# Reading a minibinder interface, substitution by substitution

The target is a thiol:disulfide interchange protein from Novipirellula, or possibly one domain of it: MSHVDKLKTSIVLLLVIFACQFQSASAQDVQWTHSPEQAVQWANQSKRMIIVSVGASWCHYCKKMDRDVWRNPTVARAIASEYVPLKLTDDQHRNLIKSMQISGYPATLIFTPDRRLVARMDGYVAPEKVLQTMQTLRVSIPPAPQVSRRVNPRL

The starting design is an 88-residue minibinder: VNNIDDKEILSLFIKAFKLQMEMSDLKDKIEKADGGEKEKLEKIFKEKNKEAEFYFLKADKLEEEKYEPGHDHPFDGLFGELYKLYKQ

In silico complex, binder last:
Amino acid sequence: MSHVDKLKTSIVLLLVIFACQFQSASAQDVQWTHSPEQAVQWANQSKRMIIVSVGASWCHYCKKMDRDVWRNPTVARAIASEYVPLKLTDDQHRNLIKSMQISGYPATLIFTPDRRLVARMDGYVAPEKVLQTMQTLRVSIPPAPQVSRRVNPRL
Amino acid sequence: VNNIDDKEILSLFIKAFKLQMEMSDLKDKIEKADGGEKEKLEKIFKEKNKEAEFYFLKADKLEEEKYEPGHDHPFDGLFGELYKLYKQ
């Protein structure tokens, strides 16, 4: 194997490594879970609220909401930092959706970690409305306190 | 000619909404049906979905040509309002 061949091989490896490093794109989209059980477990452990997107694969306005709202970087960052994101679809969760008295798509619901409904938005809503609702809930329902090491016996 | 009519956009969205509600109702019937009846209903569902997609994509394209994405415009919340009226 000539020196030129070794050099070309090394350059290709460096370009692949460099390209792999640039493929670490920040999440621009909401990273949905599709398991209601997993979402509840994560919410209980993290003390985060659950934001639920309800739709169907055949719901075209749901696809518009995916494009405009759930792929909005500001929305995705806010959800990633504060919520457990759960997606329910008519195709996979029809009985659960019916039990929540949802008969039209899209719908967006927000639950506390103990599964209390605190927001419901029926139909398509703009990203600004979702962010405004999240801000309102942040003020009205503050995050759970941190762990007990903050206890000071003298105070 | 540069005057995209809001009434045209609205009409297309309403057509897509009606088909979506028919498809939702049809989904209940499909789940209860079997054999040849189920196949017939699934064919009707696919035809309605193709038509709904045509109306929706046309409306969505016209809306995007007329309005900036993510700004308030007359079709924000439309399906939510249509859904409330449909449930009455």
């Amino acid at each position: 194997m000539s020196h030129v061949d070794k050099l070309k091989t090394s350059i290709v490896l460096l370009l692949v490594i460099f390209a792999c490093q640039f493929q670490s794109a920040s999440a621009q989209d909401v990273q949905w879970t599709h398991s209601p059980e997993q979402a509840v477990q994560w919410a209980n452990q993290s003390k985060r609220m659950i934001i639920v997107s309800v739709g169907a694969s055949w719901c075209h306005y749901c696809k518009k909401m995916d494009r405009d709202v759930w792929r909005n970087p500001t929305v995705a960052r806010a959800i990633a930092s504060e919520y457990v994101p759960l997606k329910l679809t008519d195709d996979q969760h029809r009985n659960l959706i019916k039990s929540m008295q949802i008969s039209g798509y899209p719908a967006t619901l927000i639950f506390t970690p103990d599964r209390r409904l605190v927001a419901r938005m029926d139909g398509y809503v703009a990203p600004e409305k979702v962010l405004q609702t999240m801000q309102t809930l942040r003020v009205s329902i503050p995050p759970a306190p941190q762990v007990s090491r903050r206890v000071n016996p003298r105070l | 000619v540069n005057n995209i009519d809001d009434k045209e956009i609205l009409s297309l969205f309403i057509k897509a909404f009606k088909l979506q509600m028919e498809m939702s109702d049809l989904k209940d019937k499909i789940e209860k049906a079997d054999g040849g009846e189920k196949e017939k209903l699934e064919k009707i569902f696919k035809e309605k979905n193709k038509e709904a997609e045509f109306y929706f994509l046309k409306a969505d394209k016209l809306e995007e040509e007329k309005y900036e994405p993510g700004h308030d415009h007359p079709f924000d919340g439309l399906f939510g309002e249509l859904y409330k009226l449909y449930k009455q």

The site centers on the target's W58, C59, H60 and Y61, followed by a helical stretch carrying K63, K64 and R67. Around it lie D90, D91, R94, S103, G104 and residues 122–124. The binder approaches with three helices and a loop.

All structures and binding effects here come from computation, not experiment. Each variant is compared with the reference, the best design so far. Substitutions always refer to the binder.

## 1. What do E64R and F79R do?

Binder E64, in helix 2, forms a salt bridge with target R67. F79, in helix 3, rests against target Y61.

Prediction: Binding is reduced, and no reliable pose emerges. A charged arginine may be a poor partner for Y61, but the two substitutions cannot be separated.

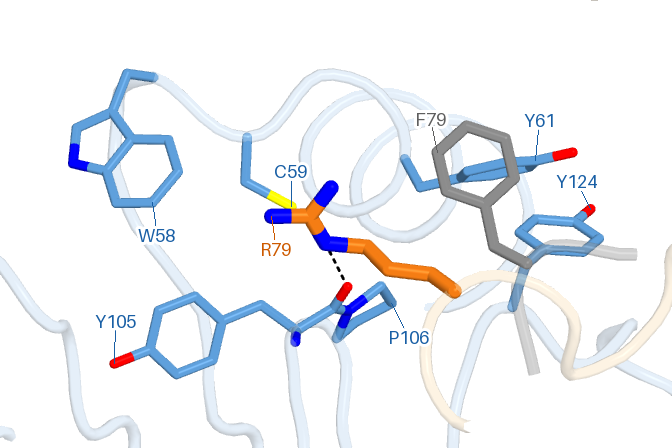
F79R near target Y61, Y105 and Y124, with the old side chain gray, the new one orange and target residues blue. Throughout, dashed lines are the polar contacts of just the one model drawn; some don't hold up in repeat predictions, and the text doesn't count them.

## 2. How do K27Q and F79I fare?

K27, in helix 1, only grazes target W58, D90 and R94. F79 again starts against Y61.

Prediction: Binding is essentially unchanged. Q27 meets target R94, while I79 keeps the Y61 contact and adds G123. Position 79 seems to accept a hydrophobic side chain without a ring.

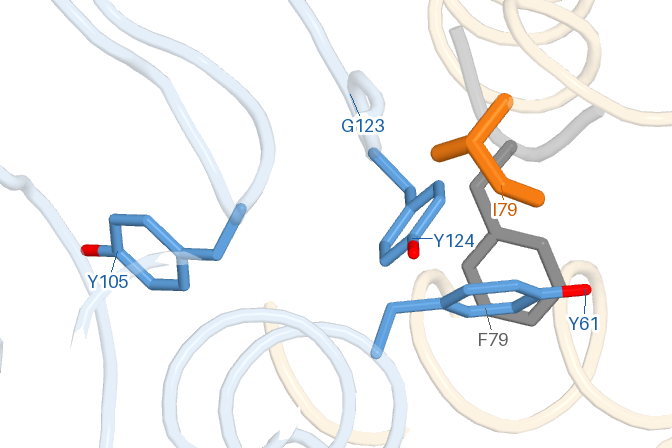
F79I with target Y61, Y105, G123 and Y124.

## 3. What follows from D60E and E64Q?

Both helix 2 acids pair with target R67, and D60 also pairs with target K64.

Prediction: The variant scores about level with the reference. E60 retains only the R67 bridge, and Q64 has no lasting contact. The lost bridges appear dispensable here.

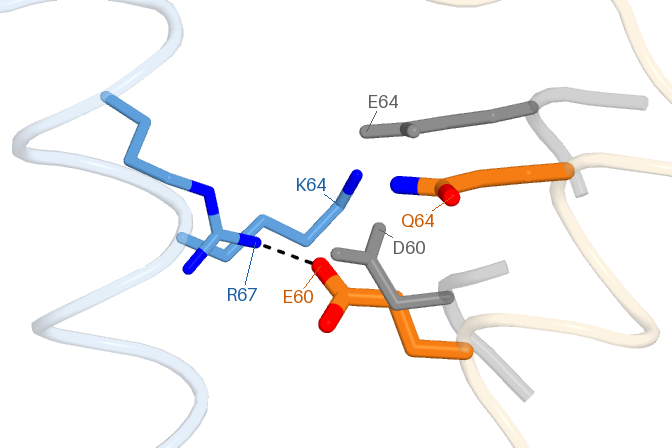
D60E and E64Q beside target K64 and R67.

## 4. What about F13W with E64K?

F13, in helix 1, brushes target Y61. E64K reverses the charge facing target R67.

Prediction: Binding is about the same. W13 leans on Y61, while K64 sits near the like-charged R67, and a salt bridge and a backbone hydrogen bond disappear elsewhere. Gains and losses may cancel.

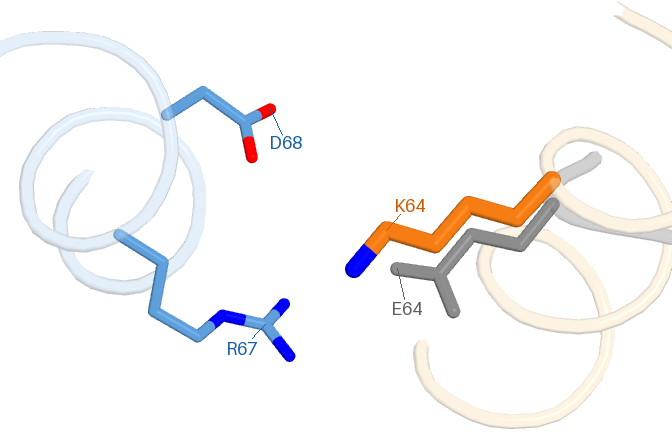
E64K near target R67 and D68.

## 5. How does the site respond to F56Y and E64Y?

F56, in helix 2, nestles against target H60, Y61 and K64. E64 is paired with R67.

Prediction: This variant is inferior by the score and lacks a dependable pose. Glutamine and lysine were tolerated at 64, so the added hydroxyl at 56 is a suspect, though a bulky Y64 could also contribute.

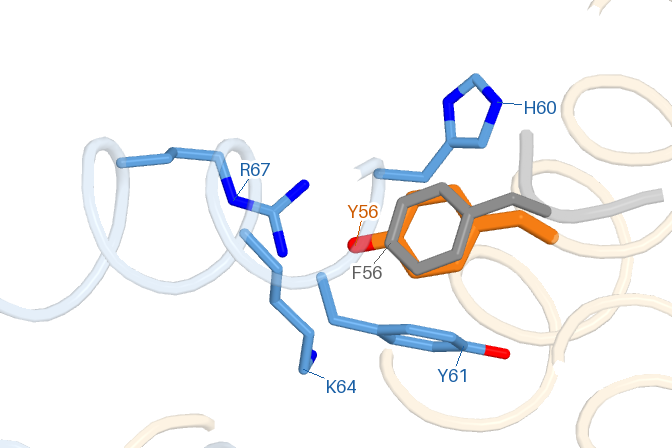
F56Y with target H60, Y61, K64 and R67.

## 6. What happens with F56L and F75V?

Leucine replaces the ring touching target H60, Y61 and K64. Loop residue F75 hydrogen-bonds to Y61 through its backbone.

Prediction: Binding is greatly reduced, with no trustworthy pose. Leucine may not cover the same surface as a flat ring, and the branched valine could alter the loop.

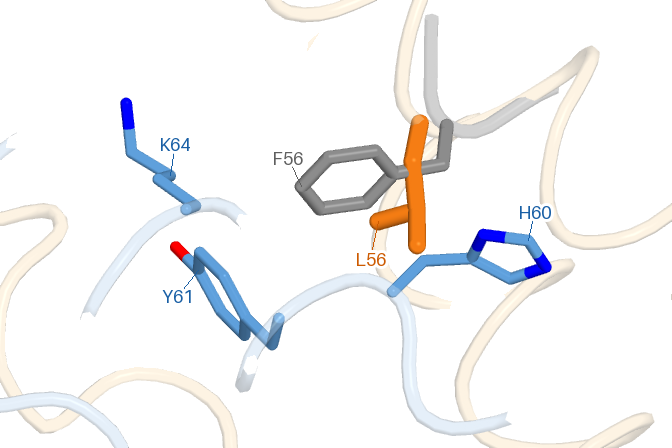
F56L laid onto the earlier design's pose, with target H60, Y61 and K64.

## 7. What does F45A change?

F45, in helix 2, lies against target W58.

Prediction: The variant is expected to bind more weakly, and its placement is uncertain. This lone substitution suggests that the ring matters, either by covering W58 or by supporting the binder's fold.

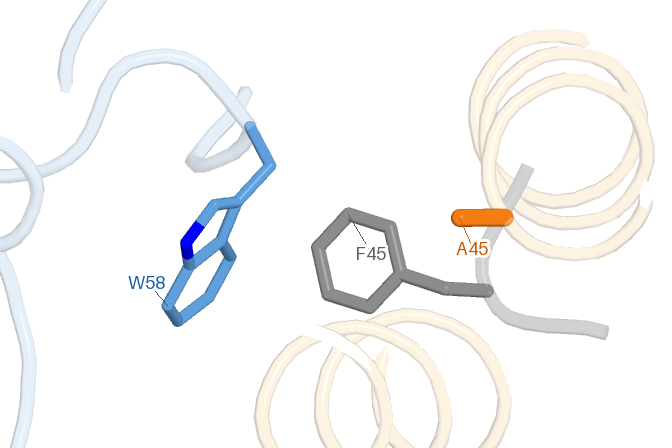
F45A beside target W58.

## 8. What comes of Q20E and G77N?

Q20, in helix 1, contacts target W58 and C59 and hydrogen-bonds to the Y105 backbone. G77, in helix 3, shares a backbone hydrogen bond with target Y124.

Prediction: Binding is improved, and this variant becomes the reference. The pose shifts. E20 keeps W58 and C59 and hydrogen-bonds to both the backbone and side chain of target H60. N77 gives up the Y124 bond and skims D122 and G123, while binder M21 gains W58.

A carboxylate suits the exposed backbone NH groups at the start of a helix, where H60 sits. That may explain the gain, although E20 is not tested alone.

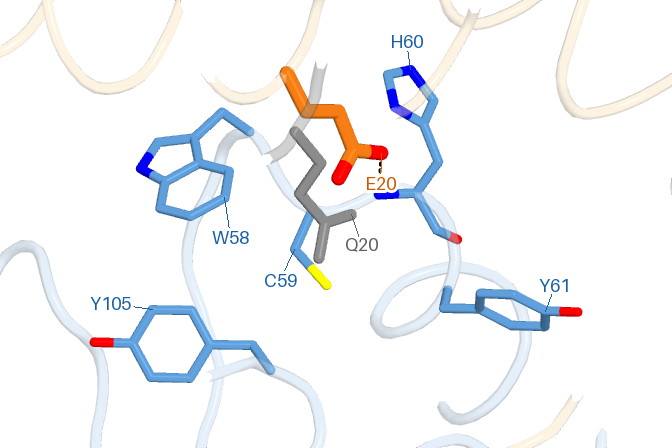
Q20E with target W58, C59, H60, Y61 and Y105.

## 9. How do S24K and E31Q compare?

In helix 1, S24 touches target W58. E31 has no persistent contact in the current pose.

Prediction: The pair is computed to be favorable and is carried forward. K24 lies on W58 despite the nearby positive charge of target R94, Q31 just reaches D91, and binder M23 gains H60. Lysine's long chain may cover tryptophan better, while Q31 removes a negative charge near an aspartate.

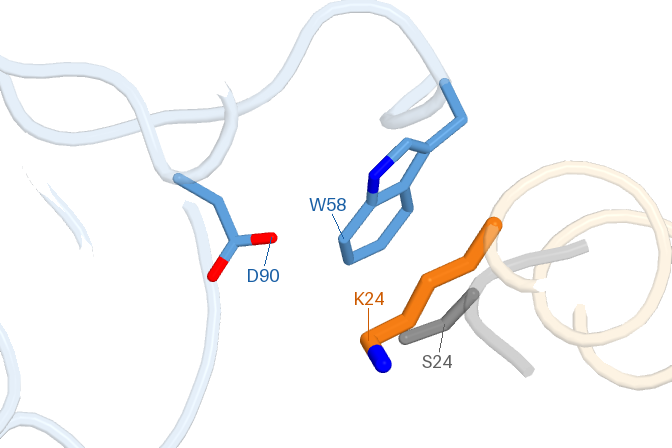
S24K near target W58 and D90.

## 10. What is the effect of Y86S?

Y86, near the end of helix 3, makes no regular contact with the target.

Prediction: The variant is superior by the score and becomes the reference. S86 also stays clear of the target. Elsewhere, binder D60 and E64 gain bridges to target R67, and E63 loses a hydrogen bond to Y61. The effect looks indirect, and its cause is unclear.

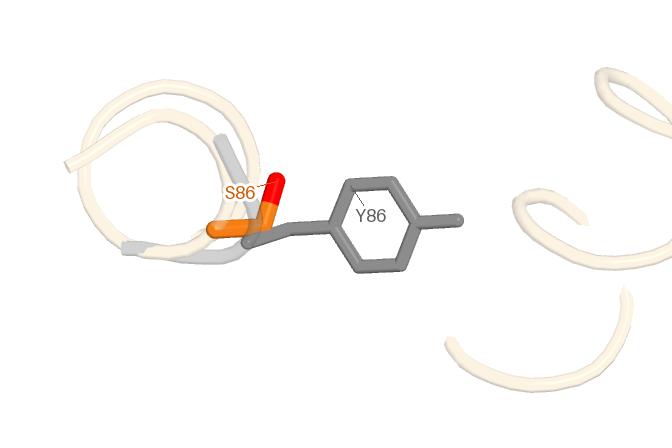
Y86S, with no target residue close enough to draw.

## 11. What does F56H do?

Histidine puts a smaller, polar ring where F56 meets target H60, Y61 and K64.

Prediction: Binding is sharply reduced, and no convincing pose remains. With no second substitution involved, this is the clearest sign that the position prefers phenylalanine's nonpolar ring.

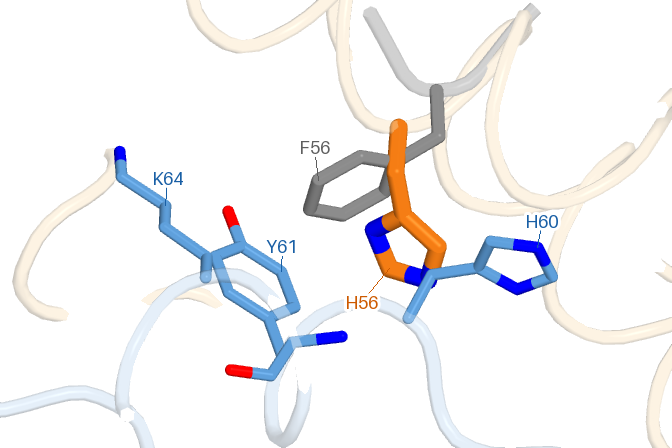
F56H laid onto the earlier design's pose, with target H60, Y61 and K64.

## 12. How about E20K and K84A?

E20 touches target W58 and C59 and hydrogen-bonds to H60. K84, in helix 3, rests on target S103.

Prediction: The pair is computed to be highly unfavorable, leaving the pose unresolved. Lysine cannot accept hydrogen bonds as glutamate does, a plausible cause, though shortening K84 may add to the loss.

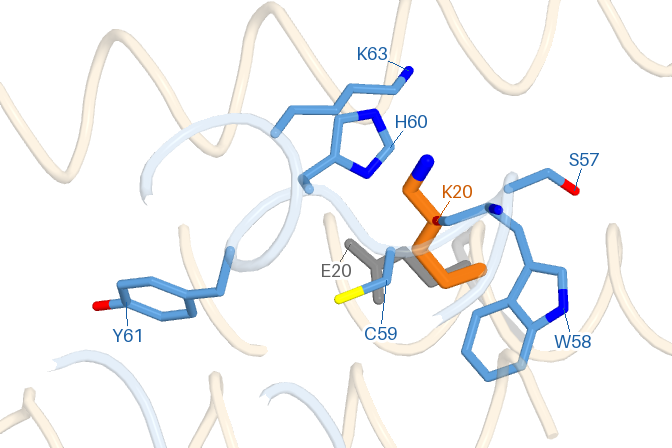
E20K laid onto the earlier design's pose, near target W58, C59, H60 and K63.

## 13. Where do M21F and E53G lead?

M21, in helix 1, contacts target W58. E53, in helix 2, lies against target H60.

Prediction: The variant is modelled to bind far more weakly. F21 loses W58, G53 scarcely reaches H60, and binder M23, K27 and N49 each lose a contact. The rigid ring may fit poorly, and glycine may loosen the helix.

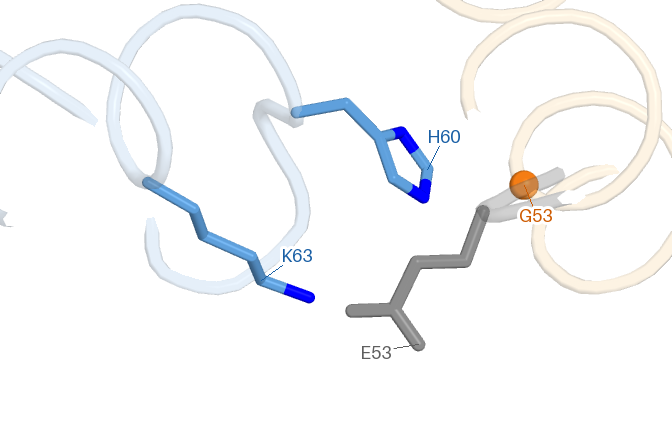
E53G beside target H60 and K63.

## 14. What results from E53H and Y83L?

E53 again starts against target H60. Y83, in helix 3, sits on target S103.

Prediction: Binding is strongly reduced. H53 touches and hydrogen-bonds to H60, and L83 meets G104 instead of S103. However, the pose shifts, E20 loses its packing against C59 and H60, and M23 leaves H60. The new bond apparently does not repay those losses.

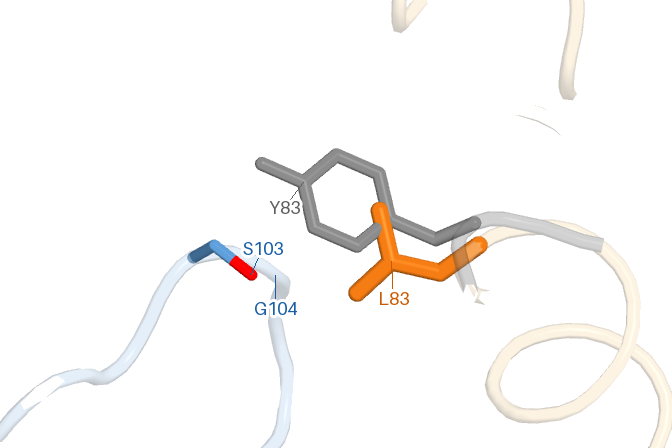
Y83L near target S103 and G104, with the old binder laid onto the new pose.

## 15. How do F13N and E20V perform?

F13 now rests against target Y61, and E20 contacts W58, C59 and H60.

Prediction: The variant is far inferior by the score, without a credible pose. Valine, like lysine, cannot reproduce E20's hydrogen bonds, though a polar N13 may share responsibility.

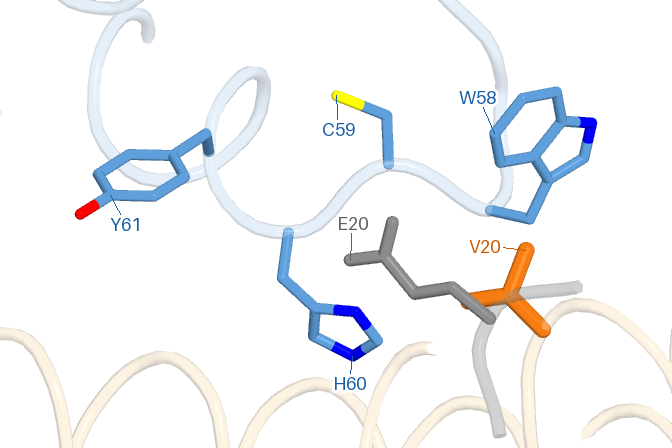
E20V laid onto the earlier design's pose, with target W58, C59, H60 and Y61.

## 16. What happens with H73S?

H73 sits in the binder's loop and has no sustained target contact.

Prediction: Binding is reduced. S73 makes no steady contact either, but binder D60 and E64 lose their bridges to target R67, and D76 loses its backbone bond to Y124. H73 may help shape the loop.

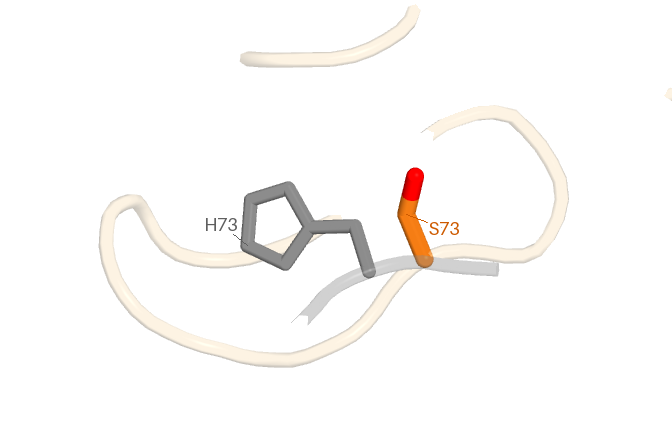
H73S, with no target residue near enough to show.

## 17. What do F13L and E63Q bring?

F13 lies against target Y61, which E63, in helix 2, only grazes.

Prediction: The variant is expected to bind more tightly and becomes the reference. L13 touches Y61 only lightly, but Q63 hydrogen-bonds to it, and binder E53 gains a bridge to target K63. These bonds may outweigh the lighter packing and binder D28's new proximity to the like-charged target D90. Neither substitution is tested alone.

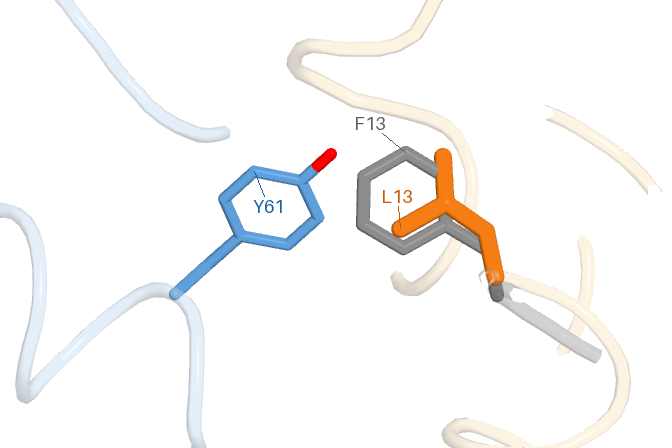
F13L beside target Y61.

## What this target wants from a binder

Variant 17 is the best overall, carrying F13L, Q20E, S24K, E31Q, E63Q, G77N and Y86S. It has a confidently modelled interface and is predicted to be far superior to the start.

Final sequence: VNNIDDKEILSLLIKAFKLEMEMKDLKDKIQKADGGEKEKLEKIFKEKNKEAEFYFLKADKLQEEKYEPGHDHPFDNLFGELYKLSKQ

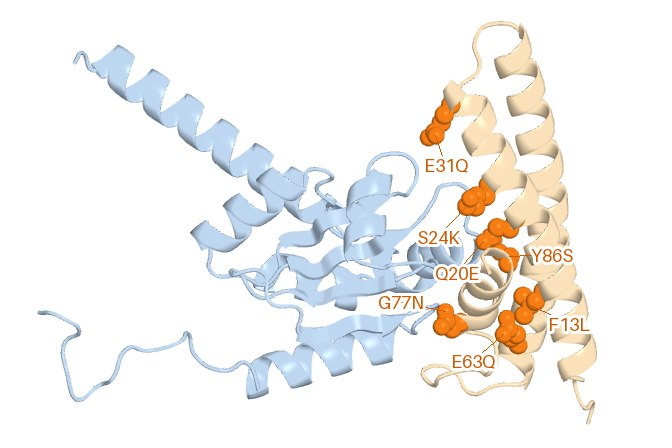
The final complex, with the target pale blue, the binder pale orange and side chains that differ from the start as orange spheres.

The predictions favor surrounding target W58 with nonpolar surface, supplied by binder M21, M23, F45 and the long chains of K24 and K27. They favor glutamate at 20 to hydrogen-bond with target H60, and phenylalanine at 56 against H60, Y61 and K64. Target Y61 also suits a hydrophobic residue at 79 and a hydrogen-bonding glutamine at 63.

Binder acids at 53 and 60 complement target K63, K64 and R67, while the charge at 64 seems less important. Y83 and K84 cover target S103.

The clearest things to avoid, as computed, are F45A, F56H and H73S, each unfavorable alone. Paired substitutions also caution against lysine or valine at 20, glycine or histidine at 53, tyrosine or leucine at 56, and arginine at 79. Finally, positions away from the interface count too: the predictions favor histidine at 73 and serine at 86.